# Replacements in a minibinder against a predicted bacterial endonuclease

## The starting design

The starting design was a 72-residue minibinder that lay with two helices and a strand against its target, a predicted bacterial endonuclease distantly related to archaeal Holliday junction resolvase. All structures and binding outcomes here were computed, and none was measured by experiment.

Target sequence: MSNFELQEKAVKAATRFIERKGYELLEAGWTSPEGTRIDLVANDEDTLVFIDVTATEYGEGGFEGGKVKRSDLEIAAASWLAGNSPDGEIQVRFDIIDMLVVSADRALLRHHINAFSCGVE

Starting binder: DEEAYYRESLERLMEAVQRMAERELAEASPEEREKIIRRYEKIFKAFLRLRKAEEEGDKEGKRRLIQEEISF

The predicted pose of the binder on its target:
């Protein structure tokens, strides 16, 4: 399977996963006018979530743990907001969904919620 | 320490966005320039808004990991 085909299936699978969890999908496979990209944009209740999706086939490696730099995702998110800015204060979150494809129709999925947070309380 | 990170990375990111704008303007026709400038002005505004929201979210939010087997 090509990398493009794998990524396309991964984004579709991640879409089904987040919708099942109650998220409202806003974008899938979005590209900005500047050429930056976001795999998924969604609402989790009042929180706007920008999600990077990665997938690896079993036997070619394990979970990748997210390859995106926070800074790259931040620039892309700002571009999205520039064209889709809601009024008022916003709440945002950055997630990573990482998949390990174990067969033609099954994958193991890890959803890293708030993936770049230090976890400090 | 986290505040220092956000401050330093903000400057780097703003410079990166400015370089993107400058590159696009260098290739623009006169007719395109105003649209590009307006677009990047919106991006800069959105970036500052985003960064404020991130700082609040990072202070409040917790990392969580959900693992599932799914249909692919």
């Amino acid at each position: 399977m090509s990398n493009f085909e794998l990524q396309e299936k991964a984004v579709k699978a991640a879409t089904r996963f987040i919708e099942r969890k109650g998220y409202e999908l806003l974008e899938a496979g979005w590209t900005s006018p500047e050429g930056t990209r976001i795999d998924l944009v969604a609402n989790d209740e009042d929180t706007l979530v920008f999600i990077d999706v990665t997938a690896t086939e079993y036997g070619e490696g394990g979970f990748e743990g997210g390859k995106v730099k926070r800074s790259d995702l931040e620039i892309a998110a700002a571009s999205w907001l520039a064209g889709n800015s809601p009024d008022g204060e916003i709440q945002v979150r950055f997630d990573i969904i990482d998949m390990l494809v174990v067969s033609a129709d099954r994958a193991l999925l890890r959803h890293h919620i708030n993936a770049f947070s230090c976890g400090v309380e | 320490d986290e505040e220092a990170y956000y401050r330093e990375s903000l400057e780097r990111l703003m410079e990166a966005v400015q370089r993107m704008a400058e590159r696009e303007l260098a290739e623009a026709s006169p007719e395109e320039r105003e649209k590009i400038i307006r677009r990047y002005e919106k991006i800069f505004k959105a970036f500052l808004r985003l960064r404020k929201a991130e700082e609040e979210g990072d202070k409040e939010g917790k990392r969580r990991l959900i693992q599932e087997e799914i249909s692919f």

The binder's helices covered the target helix spanning Arg70 to Ala82 and reached the target loop carrying Glu34. Its strand paired, backbone to backbone, with target Ala107 to Ile113, and its terminal Phe72 sat between a helix and the sheet of the target. Each step was compared with the baseline, the best design up to that point.

## Step 1: Arg49 to Leu and Glu54 to Thr

In silico, the affinity of this double variant declined relative to the starting design. In the binder's second helix, Arg49 had hydrogen-bonded to target Ser85 and the backbone of Pro86 and Gly88, whereas leucine kept only the contact with target Ile90. Threonine at 54 touched target Val92 and Phe94 but gave up the salt bridge to Arg70. Either polar loss could have mattered, and both replacements were dropped.

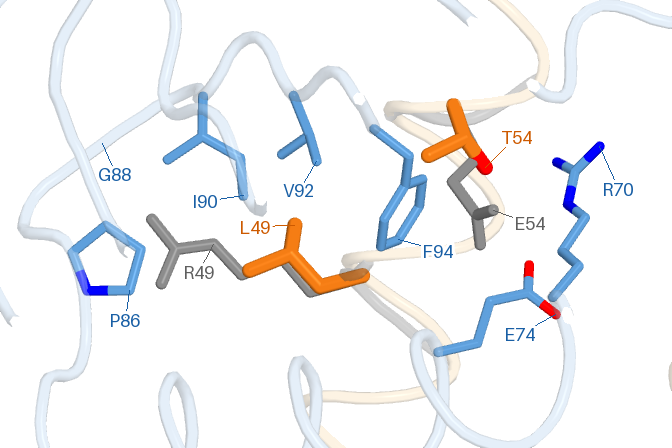
Arg49 to Leu and Glu54 to Thr, with old side chains in gray, new ones in orange, and target residues including Arg70, Pro86 and Ile90 in blue. Throughout, dashed lines are the polar contacts of just the one model drawn; the discussion ignores those that don't recur across predictions.

## Step 2: Phe47 to Ala

The prediction was that, if Phe47 became Ala, the binder would bind the target better. The ring had rested on target Ala78, which the alanine hardly reached. Binder Leu13 also shifted from target Ser71 toward Glu74. Removing bulk may have let the helices settle differently, though the contacts gave no clear explanation. Ala47 entered the baseline.

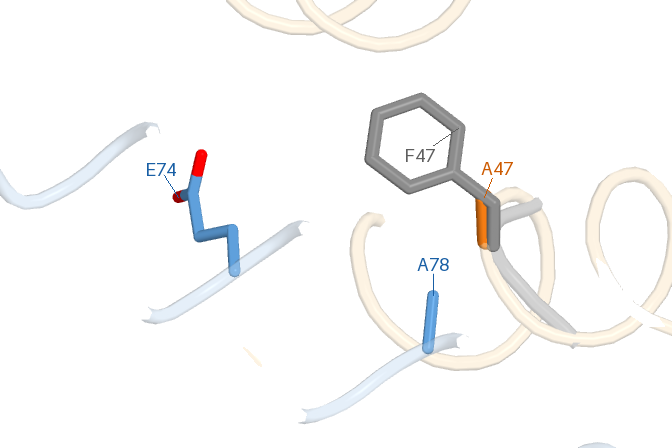
Phe47 to Ala beside target Glu74 and Ala78.

## Step 3: Leu13 to Asn and Leu65 to Tyr

With Leu13 to Asn and Leu65 to Tyr, the modelled association seemed to improve. In the first helix, Asn13 stayed against target Ile75, reached Ser71 and hydrogen-bonded to Glu74, which leucine could only lean on. In the strand, Tyr65 lay against target Arg110 and His112, as leucine had. An amide plausibly suited the partly polar helix face, and a ring the flat arginine and histidine groups, but neither was tested alone. Binder Tyr5 also gained a hydrogen bond to target Arg70. Both replacements were carried forward.

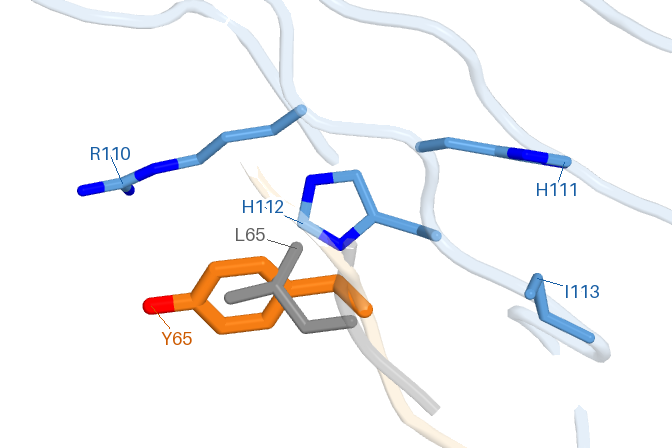
Leu65 to Tyr alongside target Arg110 to Ile113.

## Step 4: Gly57 to Tyr

The computed affinity of the Gly57 to Tyr variant was on par with the baseline. Near the end of the second helix, glycine had only grazed target Asn114. Tyrosine reached target Thr47, Arg93 and Asn114 and hydrogen-bonded to Arg93. However, binder Asp58 lost its salt bridge to target Arg70, perhaps offsetting the gain. Gly57 stayed.

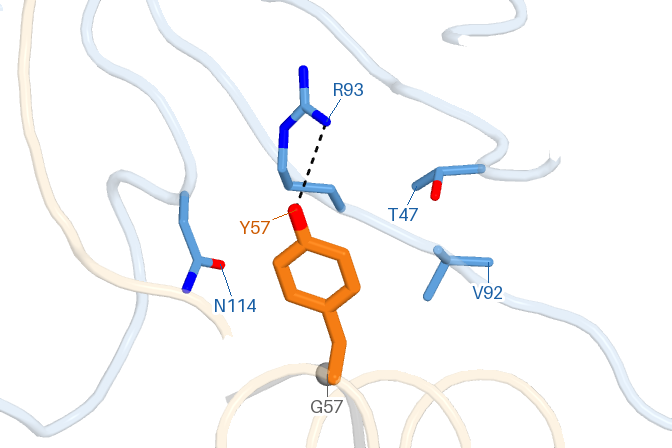
Gly57 to Tyr near target Thr47, Arg93 and Asn114.

## Step 5: Val17 to Met and Met20 to Asp

If Val17 became Met and Met20 became Asp, the binder was expected to bind less well. Both lay in the first helix. Met17 touched target Ile75, as valine had, but Asp20 lost the methionine's hold on target Glu34 and Ile75. A short acid seemed ill suited to a place between a glutamate and an isoleucine, although the pair did not isolate that effect. Neither was kept.

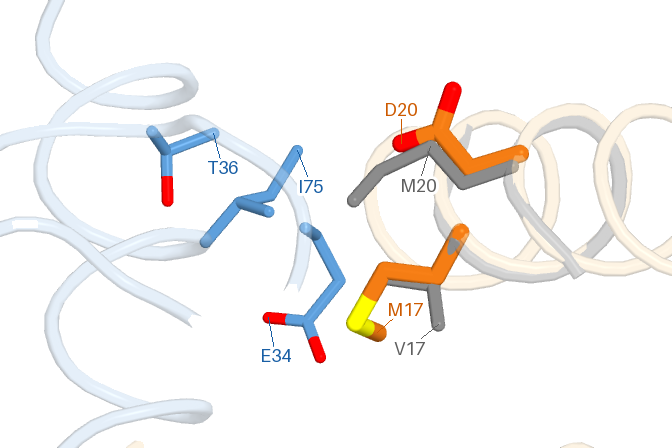
Val17 to Met and Met20 to Asp with target Glu34, Thr36 and Ile75.

## Step 6: Gly61 to Tyr

With Gly61 to Tyr, the predicted association seemed to hold. The backbone of this loop glycine had hydrogen-bonded to target Asn114 and Ser117. Tyrosine kept the Asn114 bond, lost the other, and added contacts with target Thr47 and Arg93. As in step 4, reaching this patch came with loss of the bridge from binder Asp58 to target Arg70, suggesting another even trade. The baseline was unchanged.

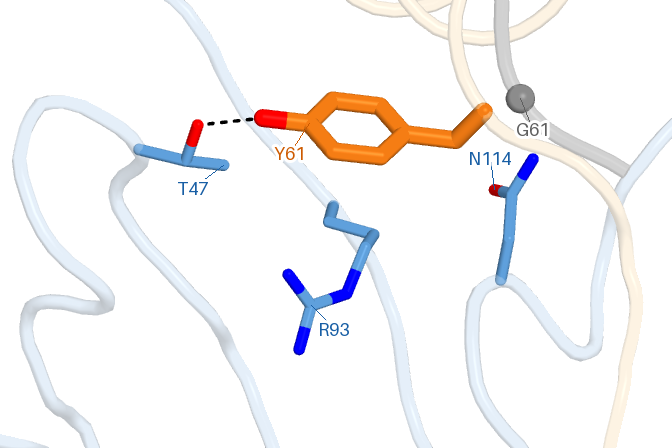
Gly61 to Tyr near target Thr47, Arg93 and Asn114.

## Step 7: Asn13 to Arg and Ala46 to Ser

In silico, this pair's affinity fell far below the baseline. Arg13 formed a salt bridge with target Glu74 but left Ser71 and Ile75, and binder Arg51 lost its own bridge to that glutamate. In the second helix, Ser46 stayed against target Ala78, Leu81 and Ala82, adding a hydrogen bond to the Ala82 backbone. Competition between the arginines, or a hydroxyl on a nonpolar patch, could have outweighed the new bonds. Both were discarded.

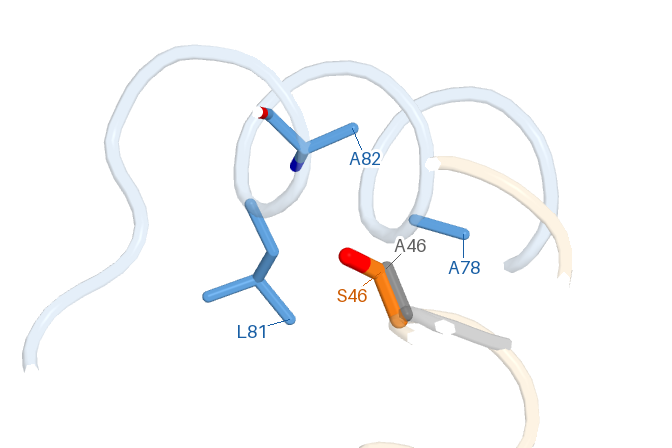
Ala46 to Ser beside target Ala78, Leu81 and Ala82.

## Step 8: Tyr5 to Phe and Ala16 to Pro

If Tyr5 became Phe and Ala16 became Pro, binding was predicted to be weaker. Without the hydroxyl, Phe5 lost the hydrogen bond to target Arg70 and found no lasting contact. Pro16 met target Ile75 more fully than alanine had, but binder Asn13 slipped off target Ser71 and Ile75. Proline lacks a backbone amide hydrogen and may have distorted the first helix. Neither replacement was retained.

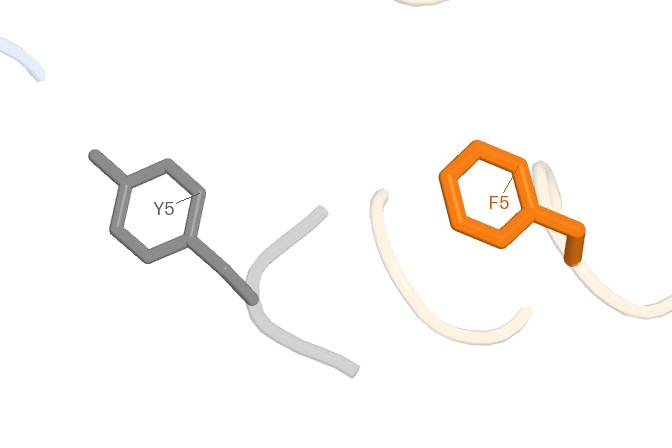
Tyr5 to Phe, with the old binder laid onto the new pose and no target residue close enough to draw.

## Step 9: Leu50 to Asn and Ser71 to Ala

With binder Leu50 to Asn and Ser71 to Ala, the modelled association seemed to deteriorate sharply. From the second helix, Leu50 had nestled among target Glu74, Ala77, Ala78, Leu81, Val92 and Phe94. Of these, asparagine kept only Val92 and Phe94, and the pose shifted. Its hydrogen bonds to target Arg70, Asn114 and the Val92 backbone probably could not repay the lost hydrophobic burial. Binder Ala71 preserved the backbone bond to target Arg16, making it the less likely cause. The pair was dropped.

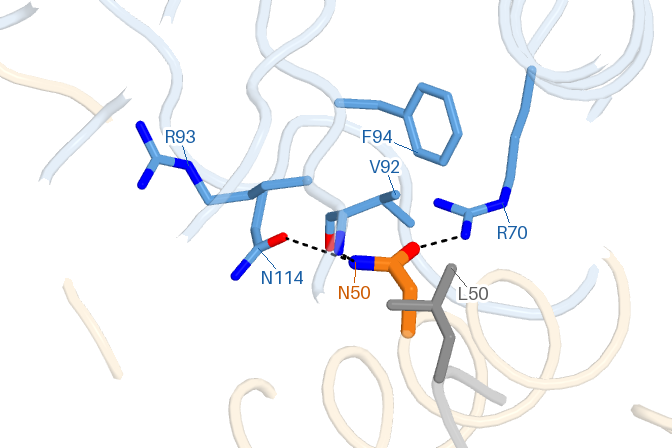
Leu50 to Asn among target Arg70, Val92, Phe94 and Asn114, with the old binder laid onto the new pose.

## Step 10: Ile43 to Arg and Ala46 to Ser

The computed affinity of this variant declined steeply relative to the baseline. Binder Ile43 had spanned target Glu34 and Ser79. Arginine lay against Ser79 and Ala82 instead, forming no salt bridge with the glutamate, while binder Ser46 scarcely reached target Ala78 and Leu81. Polar side chains seemed to loosen this stretch of the second helix. Ser46 was shared with step 7 but was never tried alone. The baseline stood.

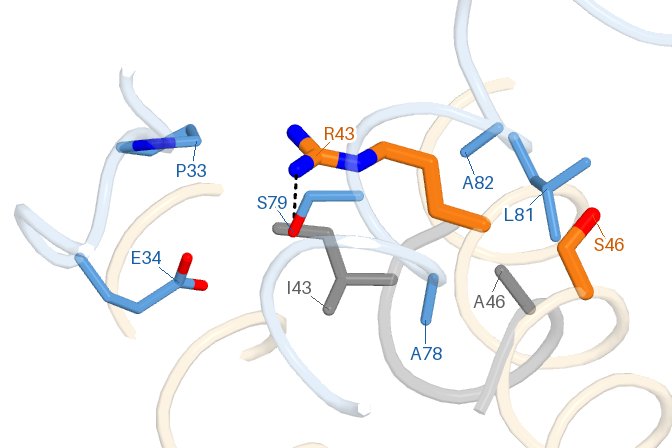
Ile43 to Arg and Ala46 to Ser with target Glu34, Ala78, Ser79, Leu81 and Ala82.

## Step 11: Glu24 to Leu and Arg39 to Tyr

If Glu24 became Leu and Arg39 became Tyr, the binder was predicted to bind far worse. In the first helix, Leu24 removed a like charge near target Glu34 but made no stable contact. In the second, Tyr39 still touched target Pro33 but exchanged the salt bridge to Glu34 for a hydrogen bond. Binder Tyr40 and Ile43 also lost contact with that glutamate, so the charge pair may have held the target loop close. Both replacements were set aside.

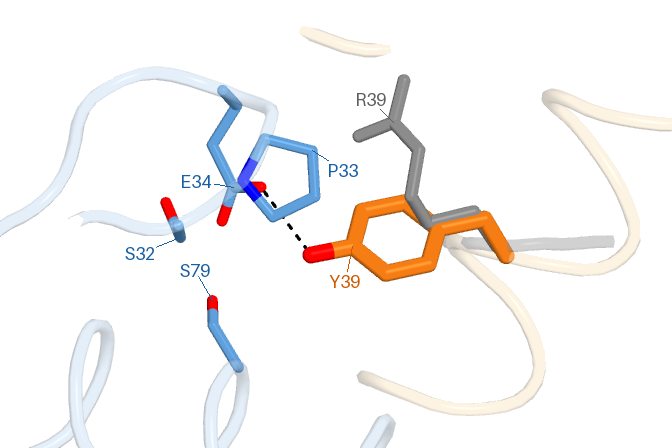
Arg39 to Tyr beside target Ser32, Pro33, Glu34 and Ser79.

## Step 12: Ser9 to Gln and Ala53 to Leu

With Ser9 to Gln and Ala53 to Leu, the predicted association seemed to improve. In the first helix, Ser9 had only brushed target Glu74, while the longer glutamine lay against Arg70 and hydrogen-bonded to target Ser71 and Glu74. In the second, Leu53 offered more nonpolar surface to the same partners, target Ile90 and Val92. Binder Glu2 and Tyr5 gained contacts along target Phe116 to Cys118, although the second helix lost some elsewhere. Either replacement could have driven the gain, and both joined the baseline.

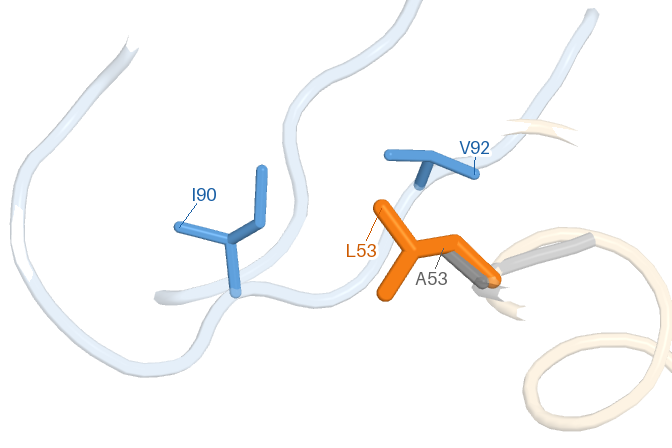
Ala53 to Leu against target Ile90 and Val92.

## Step 13: Arg49 to Ala

In silico, the Arg49 to Ala variant's affinity declined relative to the baseline. By this stage the arginine's only steady partner was target Ile90, which alanine could not reach. Its long aliphatic stem therefore seemed useful even without the earlier hydrogen bonds. Binder Tyr5, Tyr6 and Gln9 also lost hydrogen bonds to the target. Arg49 was retained.

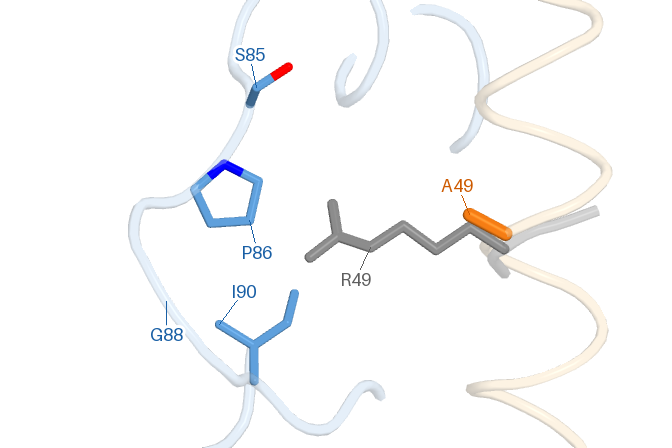
Arg49 to Ala near target Ser85, Pro86, Gly88 and Ile90.

## Step 14: Ile70 to Leu

If binder Ile70 became Leu, weaker binding was expected. This strand residue kept its backbone pairing with target Ala107 and its contact with Leu109, but no longer fitted against Met99 or Ala107. Because the side chains are isomers, shape was the likely cause, and isoleucine's beta branch also generally suits strands. Ile70 stayed.

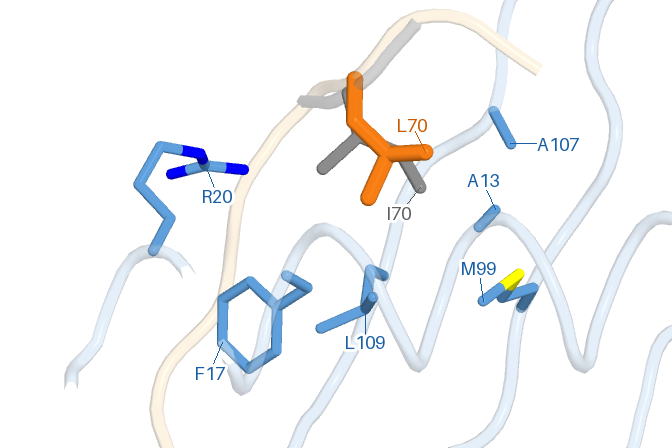
Ile70 to Leu among target Phe17, Met99, Ala107 and Leu109.

## Step 15: Glu68 to Asp and Phe72 to Asp

With Glu68 to Asp and Phe72 to Asp, the computed association seemed to deteriorate. The shorter Asp68 kept its charge but lost the salt bridges to target Arg20 and Lys21. Asp72 gave up the ring's whole pocket, including target Leu6, Ala10, Ala13, Met99 and Val101. Backbone pairing survived at both positions, pointing to the side chains without separating their effects. Neither was adopted.

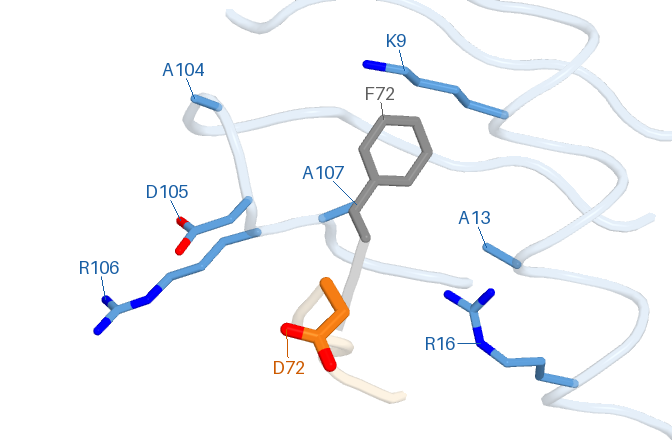
Phe72 to Asp near target Lys9, Ala13, Arg16 and Asp105.

## Step 16: Asp58 to Asn

In silico, the Asp58 to Asn variant's affinity was level with the baseline. At the end of the second helix, Asp58 no longer bridged to target Arg70 and simply rested on Ser117. Asparagine did the same, so the charge seemed dispensable here. Asp58 was left in place.

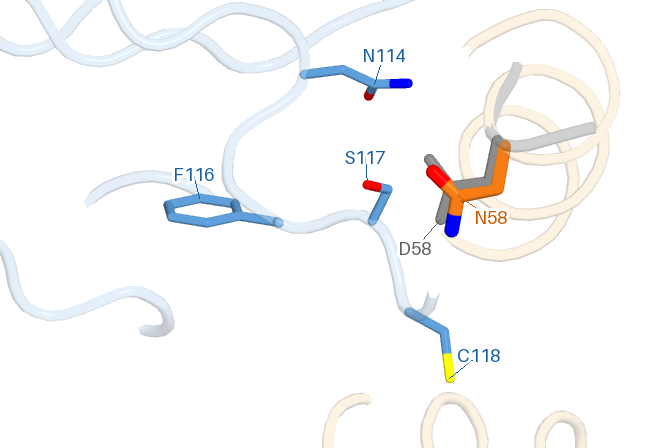
Asp58 to Asn near target Asn114, Phe116, Ser117 and Cys118.

## The final design

The best design came from step 12 and carried Ser9 to Gln, Leu13 to Asn, Phe47 to Ala, Ala53 to Leu and Leu65 to Tyr. Its interface was modelled with confidence, and its predicted binding was far better than at the start.

Final binder: DEEAYYREQLERNMEAVQRMAERELAEASPEEREKIIRRYEKIFKAALRLRKLEEEGDKEGKRRYIQEEISF

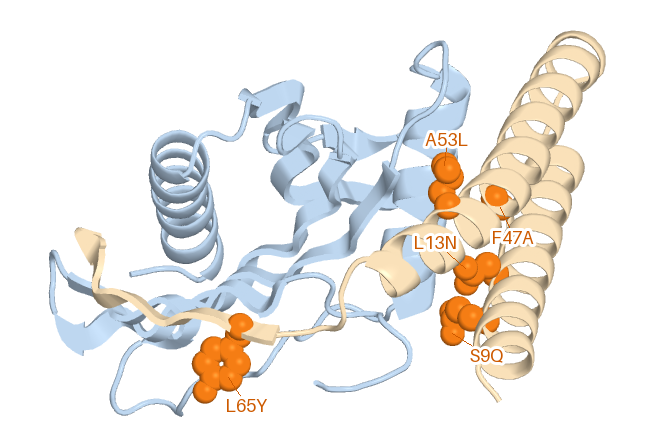
The whole final complex, with the target in pale blue, the binder in pale orange and side chains that differ from the start as orange spheres.

## What this target wanted from a binder

Along the binder's helices, the predictions favored nonpolar side chains at Met20, Ile43, Ala46, Leu50 and Leu53, a small residue at 47 and the long arginine at 49. Around these they favored polar partners: Tyr5 for target Arg70, amides at 9 and 13 for target Ser71 and Glu74, and Arg39 for target Glu34. Along the paired strand and tail, they favored an acid at 68 long enough to reach target Arg20 and Lys21, isoleucine at 70 and a pocket-filling ring at 72. Of these preferences, only those at 47, 49 and 70 rested on single replacements.

The predictions weighed against polar groups on the nonpolar patches, proline in the first helix, and shortening side chains that reached a partner. Tyrosine at binder position 57 or 61 added contacts without improving predicted binding, and new hydrogen bonds were a poor bargain when they came at the cost of hydrophobic packing or an existing salt bridge.